Designing a minibinder for the metal binding domain of Ada

The target is the metal binding domain of bacterial Ada: MENKSNSKLIWKLVGLNGKIYLSEIPGTIGGNKLTRIYGMLDCQVAVRAIERGGYVNNRIFFLDEKTAIAAGYRPCAACMPEQYAIWKQKS

The starting binder is: QKKKKRKKKRKKILKIARKYAKVARKKKKKGKLTAHTAQIILMLMRYKLRKLKVSPEKFIKIAILVLQYGINDKDKKIEKKIIKVIKQ

The predicted pose of the binder on its target:
């Protein structure tokens, strides 16, 4: 509503337990709320899915990796293979 | 010859910045430039700029200016700032 300031940008992030909050920081990690996979903001798989259409509404963003893990997301095998390998060993 | 490679890279970065500024402006005119769609623009732009070895700090500066350019109807002063950041 009145948050249309020209110089101030507000971002929607997903926090602990999947709750949405407003942040002045855009976040560094992306996620897919359907598959519950998190990855780099610019993950190639995610970018290609958005470019094909249909994925945009399922794309979410986290402040950091710790937040994504706490929200119950697992790492993307494509863009975070080392994190995925660690997660797979423990799951 | 070697300076050609650096100029070509800056040209690619500017082209990407202009592309996403245009996307942001179009969404704003349609009342669809929300926090979510701005974040989508950032992720798409980060993907392309990382391939050109643009640092995360430089990317954030460019990204803010790109969104401001879309909000402020193609303000050429903002475009000059984008060019300046690219050359840093």
């Amino acid at each position: 509503m009145e948050n249309k300031s020209n110089s101030k940008l507000i971002w929607k992030l997903v926090g602990l337990n999947g709750k949405i909050y407003l942040s002045e920081i855009p976040g560094t990690i992306g996620g897919n709320k359907l598959t519950r996979i998190y990855g780099m903001l610019d993950c190639q798989v995610a970018v290609r899915a958005i470019e094909r259409g249909g994925y945009v509404n399922n794309r979410i963003f986290f402040l950091d990796e710790k937040t994504a893990i706490a929200a119950g997301y697992r790492p993307c095998a494509a863009c975070m293979p080392e994190q995925y390998a660690i997660w797979k060993q423990k799951s | 010859q070697k300076k050609k490679k650096r100029k070509k890279k800056r040209k690619k970065i500017l082209k990407i910045a202009r592309k996403y500024a245009k996307v942001a402006r179009k969404k704003k005119k349609k009342g669809k430039l929300t926090a979510h769609t701005a974040q989508i623009i950032l992720m798409l732009m980060r993907y392309k700029l990382r391939k050109l070895k643009v640092s995360p700090e430089k990317f954030i500066k460019i990204a803010i200016l790109v969104l401001q350019y879309g909000i402020n109807d193609k303000d050429k002063k903002i475009e000059k700032k984008i060019i300046k950041v690219i050359k840093q």

Every structure described here, and every gain, loss or tie, is a computed estimate rather than a measurement.

1. Problem: With the starting binder as the reference, what does L44K+L67A+I71P do? Solution: The variant is about level by the score, so the reference stays. The swaps remove three large hydrophobic side chains from binder helices 2 and 3, but neither design docks convincingly, so the tie says little about these positions.

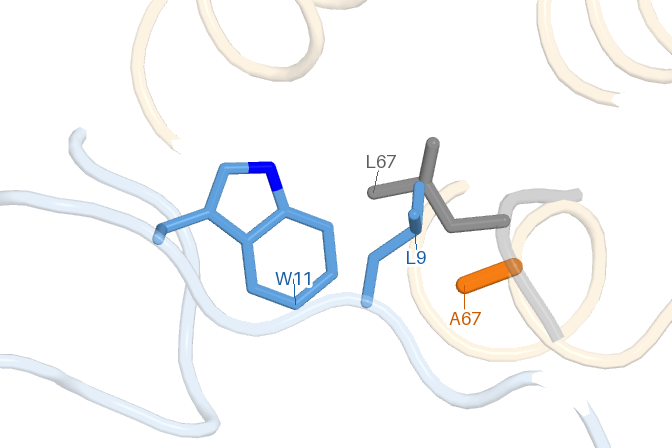
L67A near target L9 and W11, with the old binder laid onto the new pose, the old side chain gray, the new one orange and target residues blue. In every panel, a dashed line is a polar contact in that particular model; the description keeps to bonds found in a majority of the models.

2. Problem: How does Q1M+A35E+M43Q compare? Solution: It is inferior by the score. Besides changing the binder's first residue, it makes two sites in helix 2 more polar. There is still no reliable placement on the target to explain the drop.

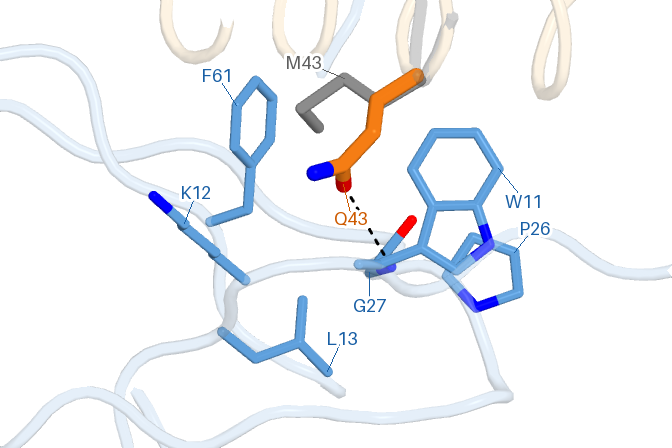
M43Q with target W11, P26 and F61, the old binder laid onto the new pose.

3. Problem: What comes of Q39I+R46K+I60V+I71T? Solution: The score rates it inferior. Helix 2 trades an amide for a hydrocarbon and one positive charge for another, while two isoleucines in helix 3 shrink. The docking remains uncertain, leaving the cause open.

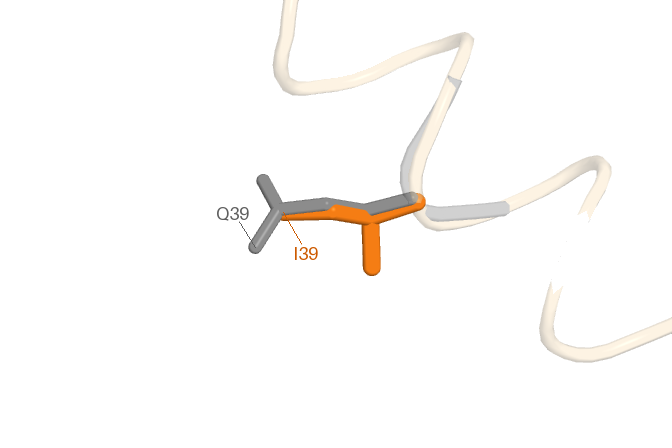
Q39I, with the old binder laid onto the new pose and no target residue near enough to draw.

4. Problem: Does A38Y+L42F+M43F+R50E help or hurt? Solution: This variant is inferior to the reference. Three aromatic rings and a charge reversal, all in helix 2, fail to give the binder a dependable position.

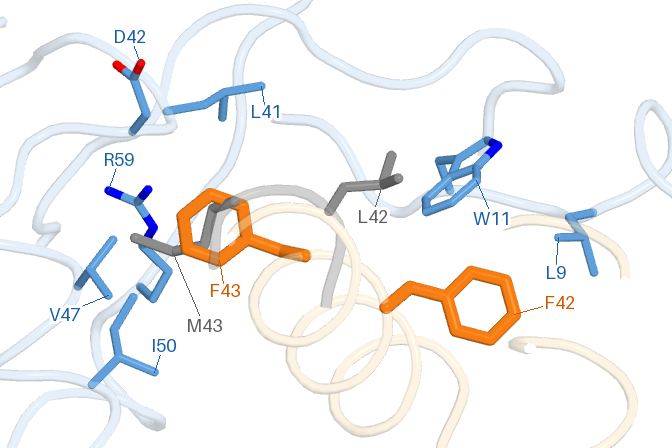
M43F and L42F among target residues including W11, L41, V47 and I50.

5. Problem: How does Q68F+I71V fare in helix 3? Solution: By the score, it is inferior. One site gains a ring and the other loses a methyl group, but there are no trustworthy contacts to interpret.

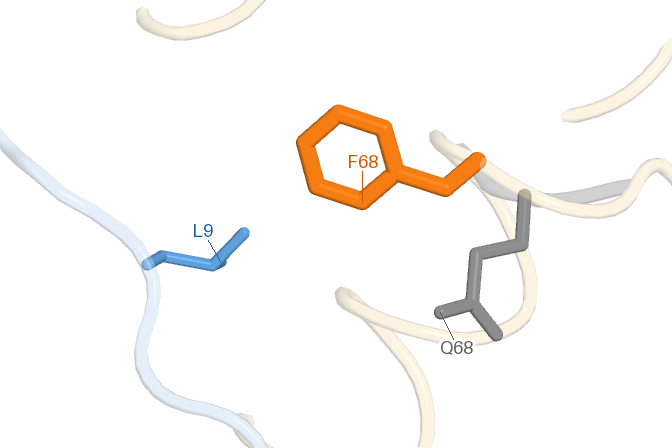
Q68F beside target L9, with the old binder laid onto the new pose.

6. Problem: What is the effect of A38Q+L42S+M43Q? Solution: The result is inferior. All three swaps replace nonpolar side chains in helix 2 with polar ones. The complex stays ill defined, and their separate effects cannot be told apart.

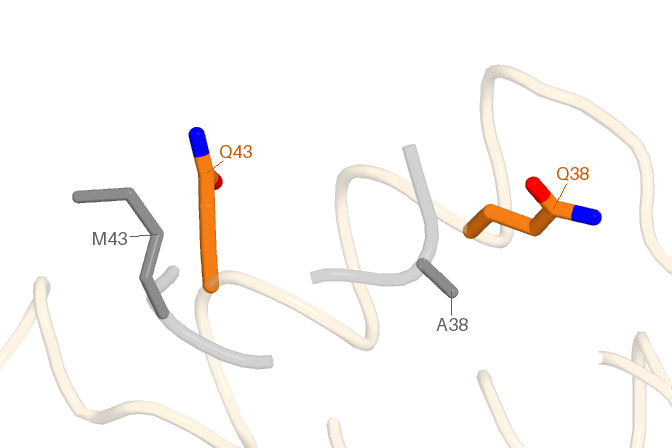
M43Q and A38Q, with the old binder laid onto the new pose and no target residue within drawing range.

7. Problem: Where does A38V+I40K stand? Solution: It ranks as inferior, and the starting binder remains the reference. Helix 2 gains a branched side chain and another positive charge, without settling on the target.

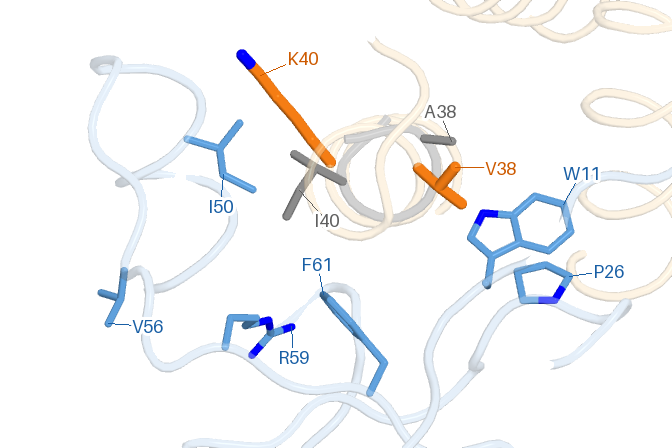
I40K and A38V with target residues including W11, I50, R59 and F61.

8. Problem: What happens with A38Q+Q68E+D73G? Solution: The variant is far superior by the score and becomes the reference. A well-defined complex appears, in which binder Q38 hydrogen-bonds to the backbone of target I10 and rests against target W11. Glutamine offers reach and a polar tip that alanine lacks. Binder E68 in helix 3 and G73 in the following loop make no lasting contact. Q38 is thus a tempting explanation, but it was also present in variant 6, so its companions seem to matter.

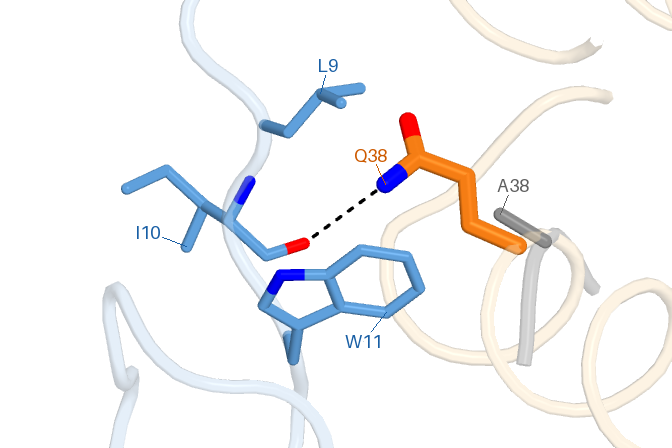
A38Q beside target L9, I10 and W11.

9. Problem: How does A35G+R50E+E68Y compare with this reference? Solution: It is far inferior, and the docking becomes uncertain again. Binder A35 lay against target W11 and K12, and glycine both removes its methyl group and tends to loosen a helix. Binder R50 formed a salt bridge with target D42, which glutamate would be expected to repel. Either could contribute, as could the ring at position 68, where there was no stable contact.

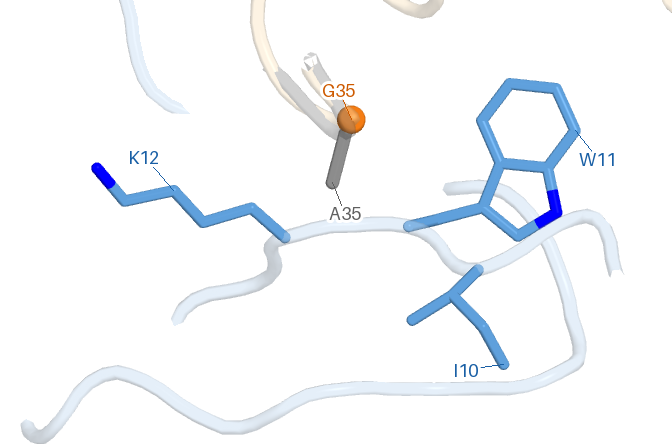
A35G near target I10, W11 and K12, with the variant laid onto the earlier design's pose.

10. Problem: What does P56R+I60M+L67I+K74L do? Solution: Superior by the score, it takes over as the reference. In helix 3, binder R56 reaches target T28, where proline had no regular contact. Binder I60 only grazed target P26, whereas the longer M60 lies against both P26 and T28. Binder I67 keeps target L9 but gives up W11, and binder L74 makes no lasting contact.

Elsewhere, binder I64 shifts from target L9 to P26, binder Q39 also meets P26, and binder Y47 meets target D42, while binder R50 loses its salt bridge. Better coverage of the target loop around P26 may explain the gain, though no swap is isolated.

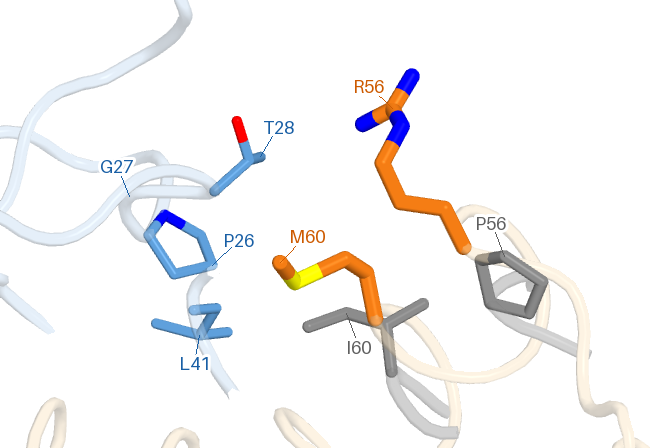
I60M and P56R with target P26, G27, T28 and L41.

11. Problem: What follows from Q39R+L44I+I67V? Solution: The score finds it far inferior, and no reliable complex remains. Binder Q39 sat among target W11, P26, G27 and F61, hydrogen-bonding to the G27 backbone. A longer, charged arginine may fit that site poorly. However, the other swaps also alter contacts: binder L44 brushed target V47 and I50, and binder I67 touched target L9.

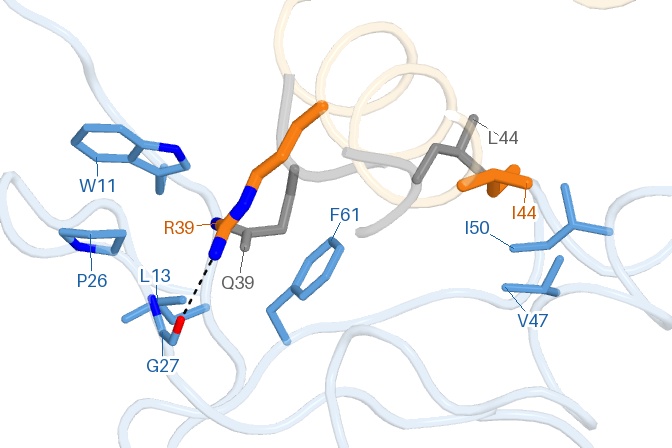
Q39R and L44I with target residues including W11, G27, V47 and F61.

12. Problem: How does Q39M+Y47M+F59Y+E68D fare? Solution: This variant is far inferior, with no clear placement. Methionine is close to glutamine in size but cannot replace the hydrogen bond from binder Q39 to target G27. Binder Y47 also loses the ring that lay along target D42, Q44 and V47. The milder swaps affect binder F59, which skimmed target L41, and binder E68, which touched target L9. The blame cannot be divided.

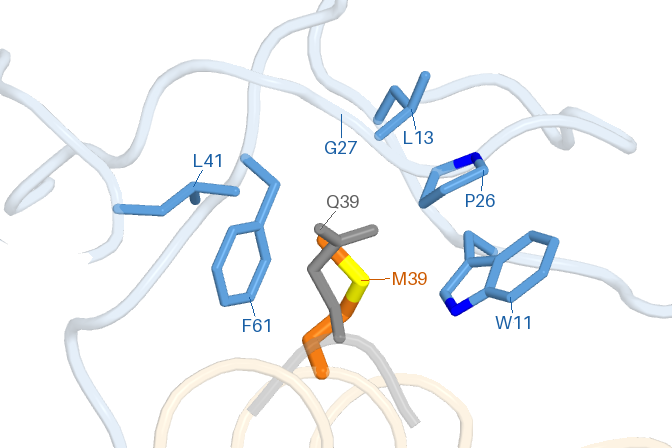
Q39M surrounded by target residues including W11, P26, G27 and F61.

13. Problem: Does H36I+E68N raise or lower the standing? Solution: It is inferior, although it still docks. Binder H36 rested on target F61, while I36 touches target K12 instead. Binder N68 keeps the contact with target L9. Binder R50 regains its salt bridge and F59 settles against target L41, but binder M43, R46 and M60 lose target R59, L41 and T28, respectively. Those losses may outweigh the gains.

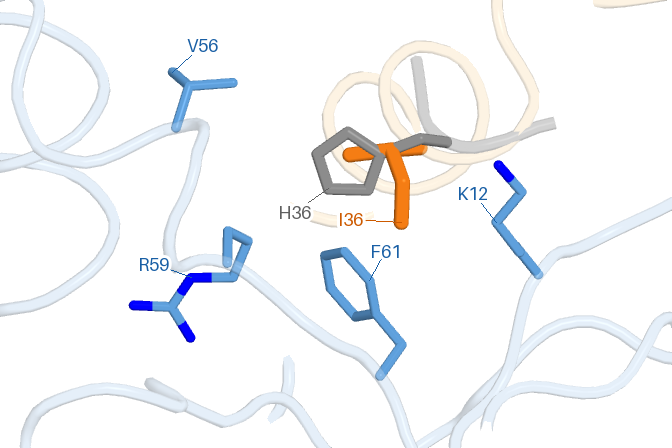
H36I with target K12, V56, R59 and F61.

14. Problem: What is the outcome of Q38H+R46E+Y47W+F59W? Solution: By the score it is far inferior, and the binder's position becomes doubtful. Histidine may not reproduce the bond from binder Q38 to the backbone of target I10. Binder R46 lay against target L41 and D42, so glutamate there would put like charges together. The two tryptophans could also crowd this patch. Any of these might be responsible.

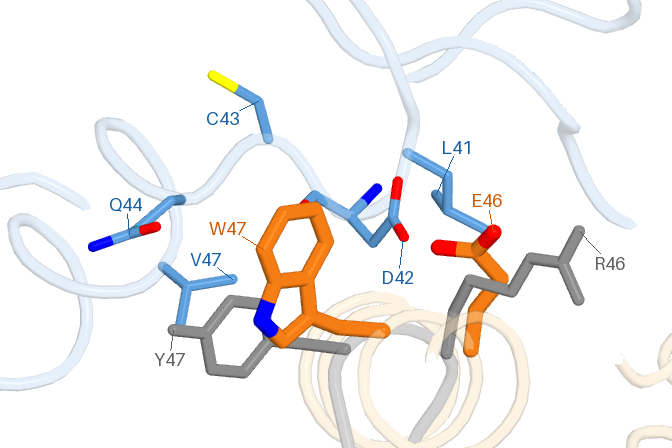
Y47W and R46E near target L41, D42, Q44 and V47, with the variant laid onto the earlier design's pose.

15. Problem: How does Q39M+I40T+L42K+Y47R measure up? Solution: It proves far inferior and lacks a dependable docking. Binder I40 covered target I50, R59 and F61, binder L42 covered target W11 and P26, and binder Y47 reached target V47. Polar or charged replacements probably suit these largely hydrophobic surfaces poorly. Binder position 39 also loses its amide again.

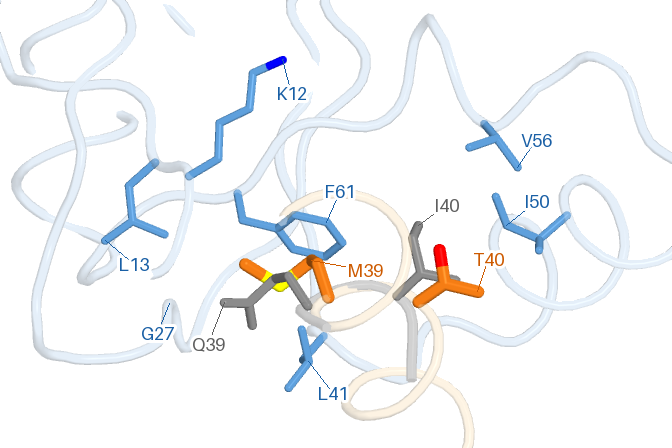
Q39M and I40T near target G27, I50 and F61, with the variant laid onto the earlier design's pose.

16. Problem: What does Q38A+M43Q+E68Q+L74F bring? Solution: The variant is far inferior, despite still docking. Binder A38 touches target W11 but cannot make the side-chain bond to I10. Binder M43 nestled among target L41, A46, V47, I50, R59 and F61. Its replacement hydrogen-bonds to R59 and the L41 backbone, yet loses A46 and V47, suggesting that polar bonds are a poor trade for hydrophobic filling here. Binder H36 also leaves target F61, while contacts at binder positions 68 and 74 are unchanged. No single swap can be blamed.

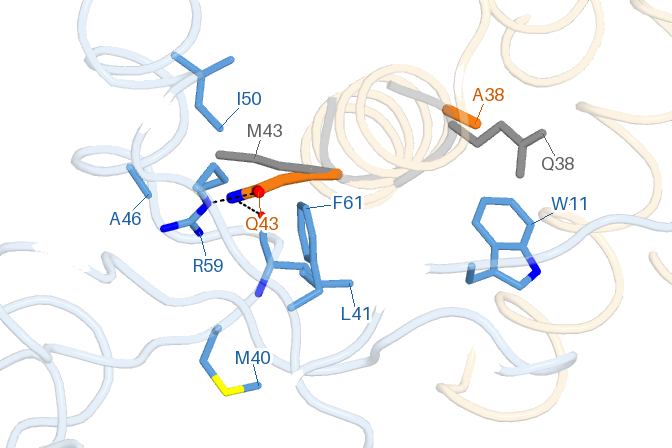
M43Q and Q38A with target residues including W11, L41, I50 and R59.

17. Problem: How does A35L+K48R compare? Solution: It is superior by the score and becomes the reference. Binder A35 touched target W11 and K12. The larger L35 trades W11 for M1, E2 and I10, and forms a backbone-to-backbone hydrogen bond with M1. Binder R48 makes a salt bridge with target E51, where lysine had no stable partner.

The target's N-terminus also engages binder K28, through a salt bridge with E2 and a bond to the N3 backbone, and binder K32, whose backbone bonds to E2. Binder H36, Q39 and R46 lose target F61, P26 and L41, respectively. Extending the interface at both ends of helix 2 plausibly explains the gain, but the two swaps are not separated.

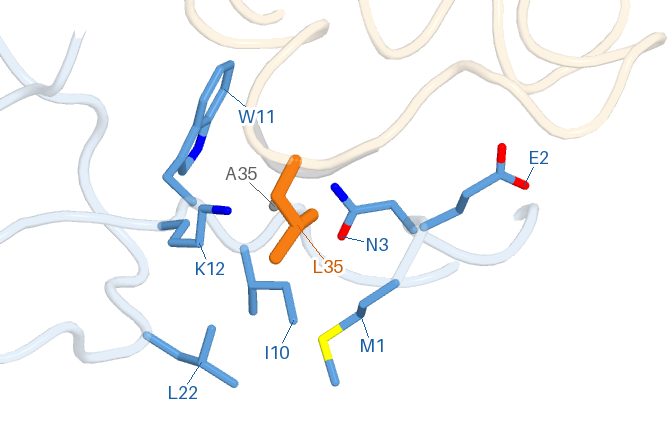
A35L with target residues including M1, E2, I10 and K12.

18. Problem: What happens with K28E+Q38F? Solution: The score places it far inferior, and the defined complex is lost. Binder K28, in helix 1, paired with target E2, which glutamate would be expected to repel. Binder Q38 hydrogen-bonded to target N3 and the I10 backbone, which a phenyl ring cannot do. Either loss could account for the drop.

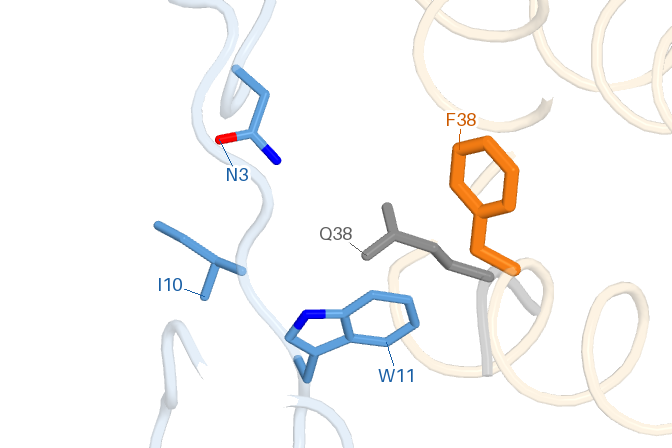
Q38F beside target N3, I10 and W11.

The best design is variant 17, which is far superior to the start and has a confidently predicted interface. It carries A35L+A38Q+K48R+P56R+I60M+L67I+Q68E+D73G+K74L.

Its sequence is: QKKKKRKKKRKKILKIARKYAKVARKKKKKGKLTLHTQQIILMLMRYRLRKLKVSREKFMKIAILVIEYGINGLDKKIEKKIIKVIKQ

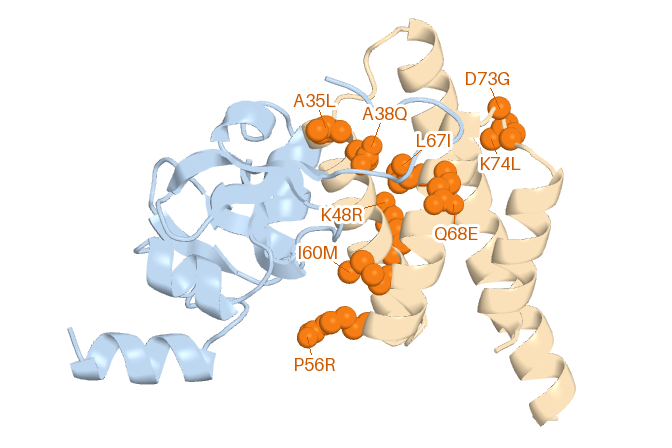
The final complex, with the target pale blue, the binder pale orange and side chains that differ from the start as orange spheres.

What does this target want from a binder? The predictions favor an interface built on helix 2, with hydrophobic side chains at its center: binder I40 and M43 against the patch around target I50 and F61, L42 on target W11 and P26, and Y47 over target V47. Alongside them, they favor glutamines at binder positions 38 and 39, bonding to the backbone of target I10 and G27. Binder L35 adds contact with the target's N-terminus, and H36 bonds to the backbone of target V56.

At the edges, the predictions favor positive side chains facing target acids: binder K28 with E2, R46 and R50 near D42, and R48 with E51. Helix 3 supplies hydrophobic support, with binder M60 and I64 on target P26 and I67 on target L9.

The predictions argue against losing either glutamine, making the hydrophobic center polar, or placing glutamate opposite target E2 or D42. Because every variant combines several swaps, these preferences are inferences about groups of changes.